# Nanobody replacements against an AsnC-type helix-turn-helix protein

The target is an HTH AsnC-type domain-containing protein from Bacteroidota.

Target sequence: MDKLDQTDRKILQLLQQDCRITIKELSEKLYLSNTPVYERVKKLERNGIIKNYVAVLDPEKIDKSMVVFISVSITKHTRDVVEQLRNDALALPEVMEFYITSGSFDAMMKIMVKDMHAFQFFLQEKLSTLEYITRFNSTFVISSSDKIGYDL

Starting nanobody: QVQLVESGGGSAQPGGSLRLSCAVSGSISSFLRMGWFRQAPGKQRELVARIFRARGRINYADSVKGRFTISRDNGWNTVYLQSNSLKPEDSAVYYCNVFELGSSGKDGRDYWGQGTQVTVSS

Structure prediction before any mutation:
């Protein structure tokens, strides 16, 4: 496995700022010709260091402005039940993130919905069907902040 | 504080019937589902039948479809399980279950009854 060199790190930094940057623009900023820059980008993609290129959306503008974290406890802490919970939870469109946790609860999920009515519907029609959940606690997000991009 | 009391268990011959009842008492603010589970010696507890408050949807275990019927009274104070065409493999302790939804959807949890024994002679 090749380690990231300084040129690779610079490419990744520039791509994280604007992934629409062209090979020509990258080459100019790196003082390299186009072919080796192109080959480095393709290697980073092929090796899975660059996983995907995606648009980042504003949740408030797509009716997903309510964020709730739900912590759950399950009947048995076995591999089979944990995997069933993971698969069933991630199959629900409202569930954006899923975590296995330690402490008072066994897992946590990030829910994104339009409003409280949508959240109540989710609880009653979808979460309720997961029979192995014995307890849950909801934490409603009042406000949030995030960063995009890793420091390299 | 929700209390669940099962009744109607007992002995039956193969092909016989029993009607199980679960009385739900105490302060229950809201619930998502009520149902019946069973556990035979040496086996895991399994779902028998469940009724959801939303739209009255019902799920049955494959092993009891067409033989068992879950129902409730109008006030959801009693949940019933009509168990027909009983087989020896239906012998188990039957438990009533309610999944209560706390105020504003902040918390949810299961409540269980003590269980009632059903024995079908072989």
């Amino acid at each position: 496995m090749d380690k990231l060199d300084q040129t690779d790190r610079k490419i990744l930094q520039l791509l994280q700022q604007d992934c629409r940057i062209t090979i020509k623009e990258l080459s100019e900023k790196l003082y390299l010709s186009n072919t080796p820059v192109y080959e480095r980008v393709k290697k980073l993609e092929r090796n899975g260091i660059i996983k995907n290129y995606v648009a980042v959306l504003d949740p408030e503008k797509i009716d997903k402005s309510m964020v709730v974290f739900i912590s759950v406890s399950i009947t048995k802490h076995t591999r089979d039940v944990v995997e069933q919970l993971r698969n069933d939870a991630l199959a629900l469109p409202e569930v954006m993130e899923f975590y296995i946790t330690s402490g008072s609860f066994d897992a946590m999920m990030k829910i994104m919905v339009k409003d409280m009515h949508a959240f109540q519907f989710f609880l009653q029609e979808k979460l309720s069907t997961l029979e192995y959940i014995t307890r849950f606690n909801s934490t409603f997000v009042i406000s949030s902040s995030d960063k995009i991009g890793y420091d390299l | 504080q929700v209390q669940l009391v099962e009744s109607g268990g007992g002995s039956a011959q193969p092909g016989g019937s029993l009607r199980l009842s679960c009385a739900v008492s105490g302060s229950i603010s809201s619930f998502l589902r009520m149902g019946w589970f069973r556990q035979a010696p040496g086996k895991q507890r399994e779902l028998v039948a469940r009724i959801f408050r939303a739209r009255g949807r019902i799920n049955y275990a494959d092993s009891v479809k067409g033989r068992f019927t879950i129902s409730r009274d109008n006030g959801w104070n009693t949940v019933y399980l009509q168990s027909n065409s009983l087989k020896p493999e239906d012998s188990a302790v039957y438990y009533c279950n309610v999944f209560e939804l706390g105020s504003s959807g902040k918390d949810g949890r299961d409540y269980w009854g003590q269980g009632t024994q059903v024995t079908v002679s072989s």

All structures and binding effects here are computed rather than measured. Numbering is sequential along each chain, with no antibody scheme; residues discussed up to position 110 are the binder's, and those from 119 onward are the target's.

The starting design sits across a helix, a loop and a strand of the target. In CDR3, Lys106, Gly108 and Asp110 pair backbone to backbone with strand residues Ser138, Phe136 and Thr134, while Phe99 and Leu101 rest against Phe136. Leu32 in CDR1, with Phe52 and Ala54 in CDR2, covers the helix, and Arg50 forms a salt bridge with the loop's Glu131. This design is the first template, the running best from which each candidate is made.

## 1. G108S

With G108S, binding is expected to decrease relative to the template. Gly108 pairs with the backbone of target Phe136, whereas the serine candidate cannot be placed reliably. A hydroxyl may be poorly suited beside the aromatic ring, though no contacts confirm this.

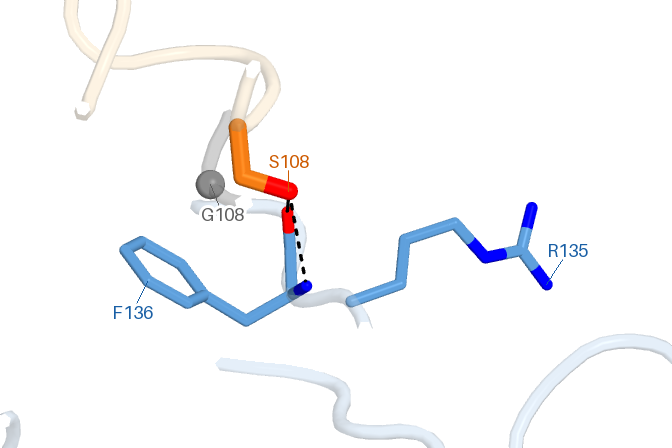
G108S, with the old residue in gray, the new in orange, and target Arg135 and Phe136 in blue. Each close-up shows one of several predicted models, with close polar atoms joined by dashes; only those that persist from model to model count as bonds in the text.

## 2. L32Y + R50N + F52L + G108D

This candidate is predicted to bind more loosely, and its position is uncertain. It removes the charge that pairs with target Glu131, alters two side chains lying on the helix, and puts an acid near Phe136. Any of these could contribute.

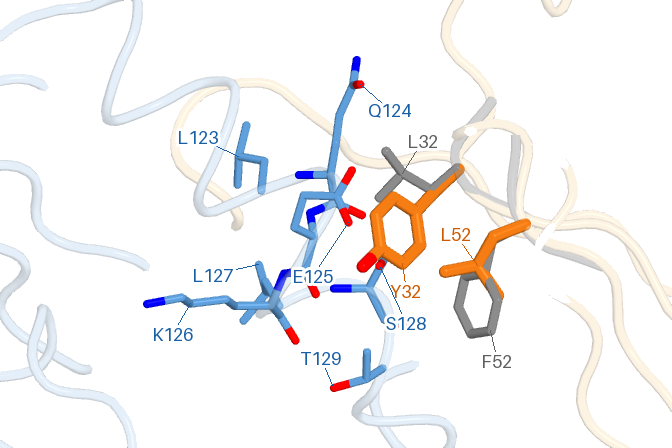
L32Y and F52L laid onto the template's pose, near target Gln124, Ser128 and Thr129.

## 3. A54L + L101R + G105R + D110N

There is reason to expect that these replacements weaken binding. In the template, Ala54 touches target Glu125, Leu101 covers Phe136, and Gly105 and Asp110 hydrogen-bond to the strand. Two bulky arginines may be hard to accommodate, but no dependable structure emerges to check this.

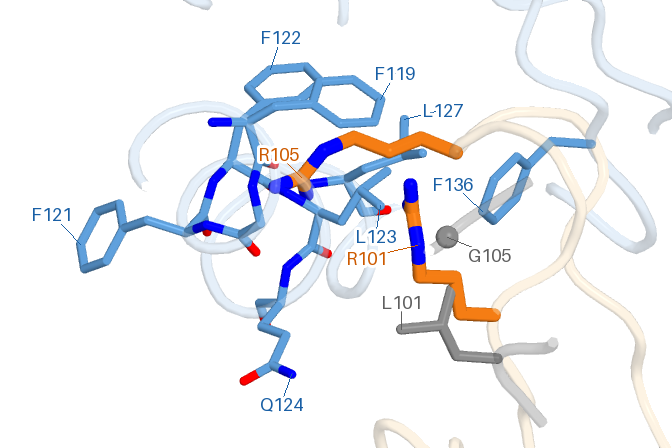
G105R and L101R superimposed on the template's pose, near target Gln120, Leu123 and Phe136.

## 4. R33I + R57L

Binding is expected to fall below the template's. Isoleucine cannot reproduce the side-chain hydrogen bond from Arg33 to the backbone of target Ser128, while Arg57 only grazes the helix beforehand. The candidate's placement is unresolved, so that bond is just one possible cause.

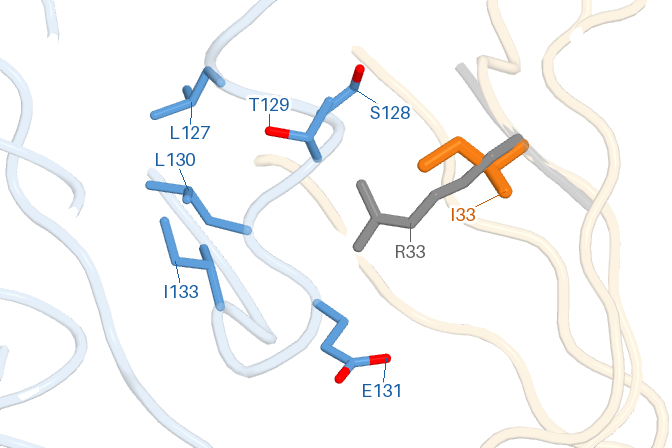
R33I laid onto the template's pose, near target Ser128, Glu131 and Ile133.

## 5. K106V + D110Q

With this pair, the binder is predicted to hold the target more tightly, and the candidate becomes the template. Lys106 offers only backbone pairing; valine still hydrogen-bonds to target Ser138 and also nestles against Phe119 and Phe140, a natural setting for a branched hydrocarbon. Gln110 keeps the Thr134 pairing and adds hydrogen bonds to the backbones of Glu131 and Ile133. Either replacement could carry the gain.

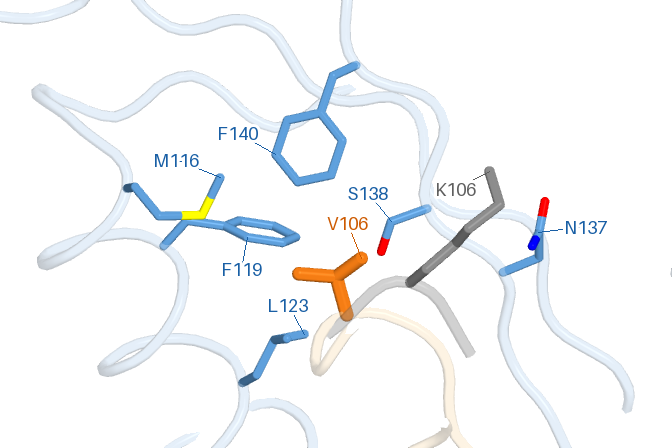
K106V beside target Phe119, Leu123, Ser138 and Phe140.

## 6. Q110E

Q110E is expected to strengthen binding and is carried forward. Glutamate retains the Thr134 contacts but gives up glutamine's bonds to target Glu131 and Ile133, whose backbones now bond to binder Arg33. The acid, longer than the original aspartate, may help position that arginine. The gain comes despite losing the salt bridge from Arg55 to target Glu125 and the hydrogen bond from Asp107 to Asn137.

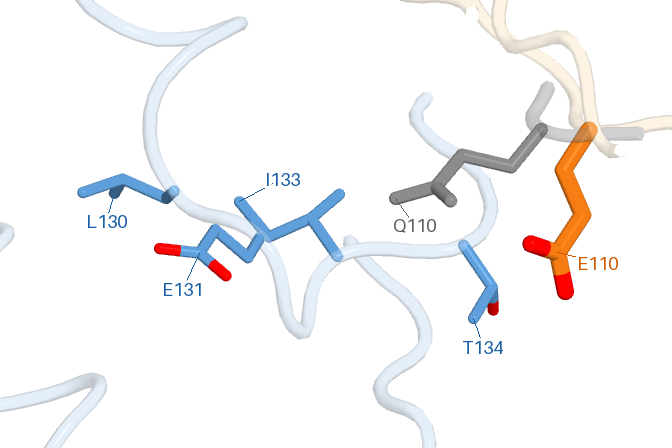
Q110E beside target Glu131, Ile133 and Thr134.

## 7. L32Y + F52Y + R109L + E110K

Binding is expected to drop far below the template's, and no reliable arrangement is found. Leu109 would remove a positive charge near target Arg135, but Lys110 reverses a neighbouring charge, and the tyrosines enlarge two side chains already in contact with the target. Their separate effects are unknown.

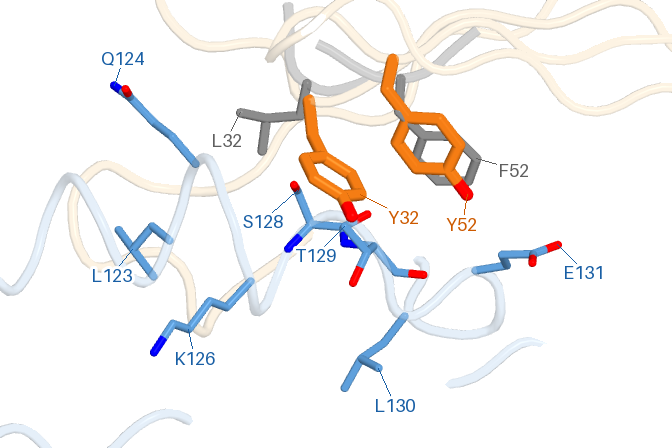
L32Y and F52Y overlaid on the template's pose, near target Gln124, Ser128, Thr129 and Glu131.

## 8. R109Y

With R109Y, the modelled binder grips more tightly, giving a new template. Arg109 holds a positive charge close to target Arg135, whereas tyrosine lies against that side chain. Exchanging repulsion for an aromatic surface, which suits arginine, probably explains the improvement. Binder Asp107 also regains its hydrogen bond to Asn137.

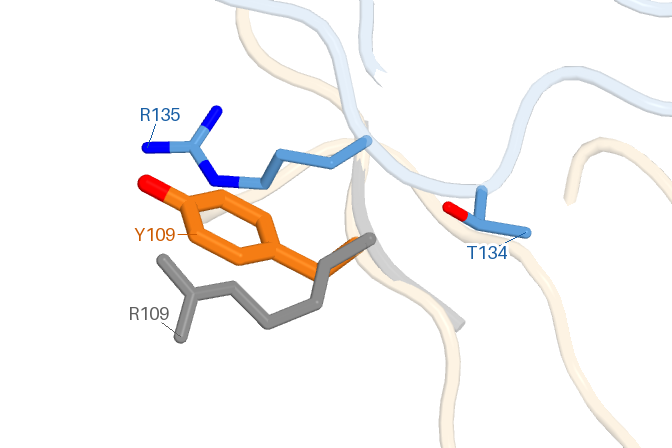
R109Y beside target Thr134 and Arg135.

## 9. F99L + L101S + G105P + D107S

There is reason to expect much weaker binding from this set. Phe99 and Leu101 both cover target Phe136, but their smaller successors merely brush the strand. Ser107 loses aspartate's hydrogen bonds, and binder Val106 slips off Phe119. Reduced hydrophobic burial is a plausible cause.

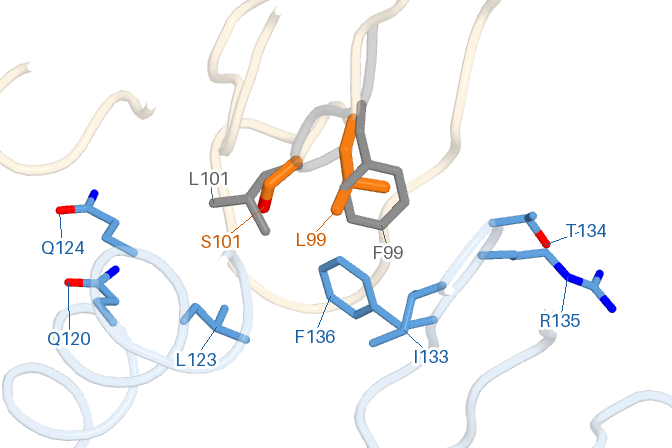
F99L and L101S near target Ile133, Thr134, Arg135 and Phe136.

## 10. N59H + L101R + G105A + E110T

Binding is expected to decrease sharply. Arg101 still touches target Phe136 and reaches Leu123, Ala105 bonds to Ser138, Thr110 keeps the strand pairing, and position 59 stays marginal. These contacts do not explain the decline. Placing a charge among hydrophobic residues may be costly, as may losing the contacts of binder Val106 with Phe119 and Phe99 with Arg135.

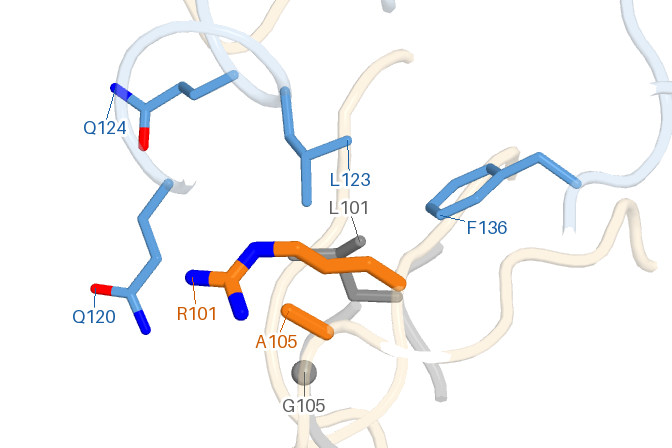
L101R and G105A near target Gln120, Leu123 and Phe136.

## 11. I28F + F31I + E100A + G108A

This candidate is predicted to bind more tightly, and all four replacements enter the template. Ala108 preserves glycine's backbone pairing and adds a methyl against target Phe136, suggesting that serine's difficulty involves its hydroxyl. Positions 28, 31 and 100 make no lasting target contact before or after, yet could act indirectly, so alanine cannot take sole credit. Elsewhere, binder Arg57 gains a bond to the Thr129 backbone as Arg50 loses its salt bridge.

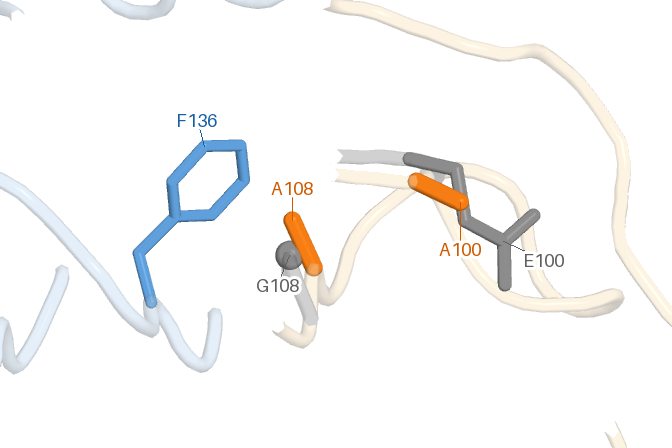
G108A and E100A, shown with target Phe136.

## 12. R50H + G105Q + V106H + D107T

These replacements are expected to make binding much weaker. Val106 fits among target Phe119, Leu123 and Phe140, while histidine touches only Phe140 of the three, probably a poorer match for this nonpolar patch. Gln105 and Thr107 hydrogen-bond to Gln120 and Asn137, and position 50 stays peripheral. Binder Arg57 also loses its salt bridge to Glu131.

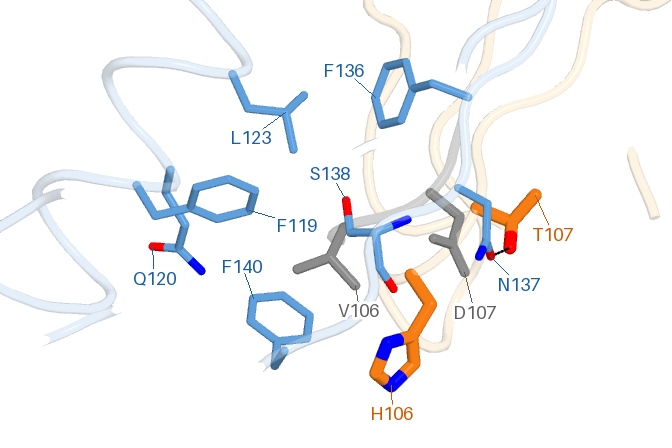
V106H and D107T near target Phe119, Leu123, Asn137 and Phe140.

## 13. F52L + R57K

Binding is expected to stay about level, and the template is unchanged. Leucine rests on target Glu131 as phenylalanine does, and lysine preserves the salt bridge to it. The bond to Thr129 disappears, perhaps offset by new contacts from binder Arg50 and Asn59 to Glu131.

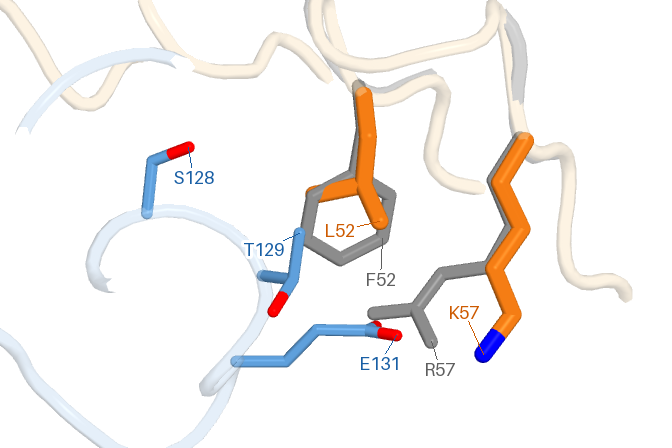
F52L and R57K near target Ser128, Thr129 and Glu131.

## 14. D107S

With D107S, the binder is predicted to bind more loosely. Asp107 lies against target Asn137 and bonds to the Ser138 backbone; serine offers only a hydrogen bond to Asn137. Neighbouring Val106 gains backbone pairing with Ser138 but loses its packing there and on Phe119, suggesting that aspartate helps seat the loop.

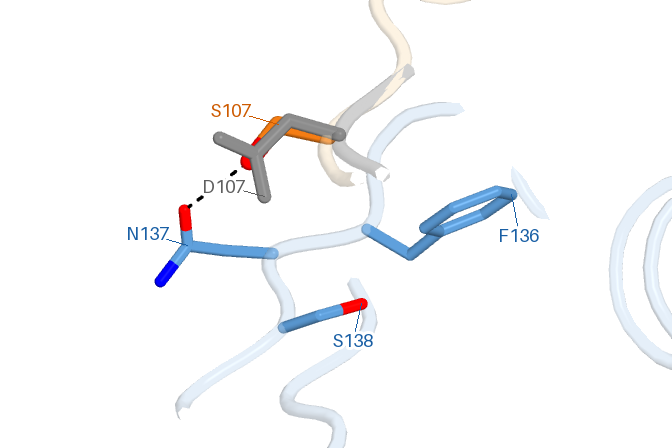
D107S beside target Phe136, Asn137 and Ser138.

## 15. L32D + F52L + F99Q + L101S

There is reason to expect far weaker binding here. Leu32, Phe99 and Leu101 all meet target Phe136 in the template. Asp32 and Ser101 make no lasting contact, and Gln99 bonds to the backbones of Ile133 and Thr134 instead, while Leu52 stays on Glu131. The new polar bonds apparently cannot replace the hydrophobic cover.

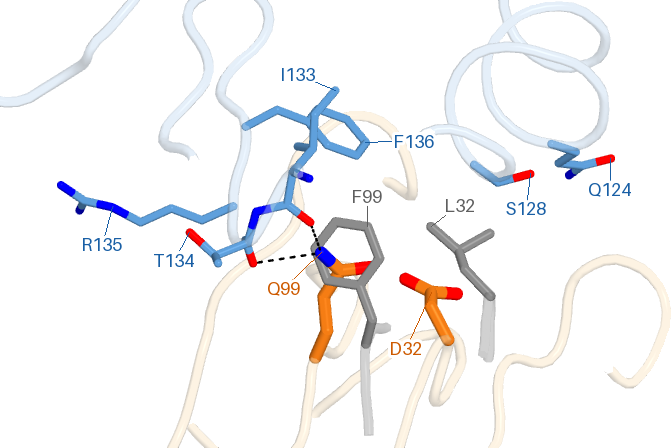
F99Q and L32D near target Gln124, Ser128, Thr134 and Phe136.

## The resulting design

The best design is candidate 11, predicted to bind far better than the start. Relative to that start, it carries I28F + F31I + E100A + K106V + G108A + R109Y + D110E.

Final sequence: QVQLVESGGGSAQPGGSLRLSCAVSGSFSSILRMGWFRQAPGKQRELVARIFRARGRINYADSVKGRFTISRDNGWNTVYLQSNSLKPEDSAVYYCNVFALGSSGVDAYEYWGQGTQVTVSS

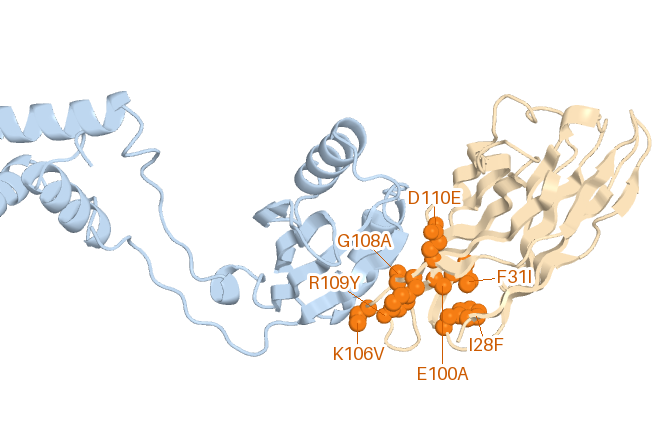
The final complex, with the target in pale blue, the binder in pale orange, and side chains that differ from the start as orange spheres.

## What this target wants

The predictions favor a CDR3 whose backbone hydrogen-bonds along the target strand from Thr134 to Ser138, with nonpolar side chains around Phe136: Leu32, Phe99, Leu101 and a small Ala108. They also favor a compact hydrophobe at binder position 106 for the patch of Phe119, Leu123 and Phe140. Single replacements give the clearest support for aspartate at 107, tyrosine at 109 against Arg135, and glutamate at 110.

Around target Glu131, the favored design has Arg33, a hydrophobe at 52 and a positive charge at 57, where leucine and lysine together are predicted to serve about as well as phenylalanine and arginine.

The predictions disfavor polar side chains at 108, a positive charge facing Arg135, and serine at 107. Polar or charged replacements at 32, 99, 101 and 106 also look best avoided, although that evidence comes only from combined changes.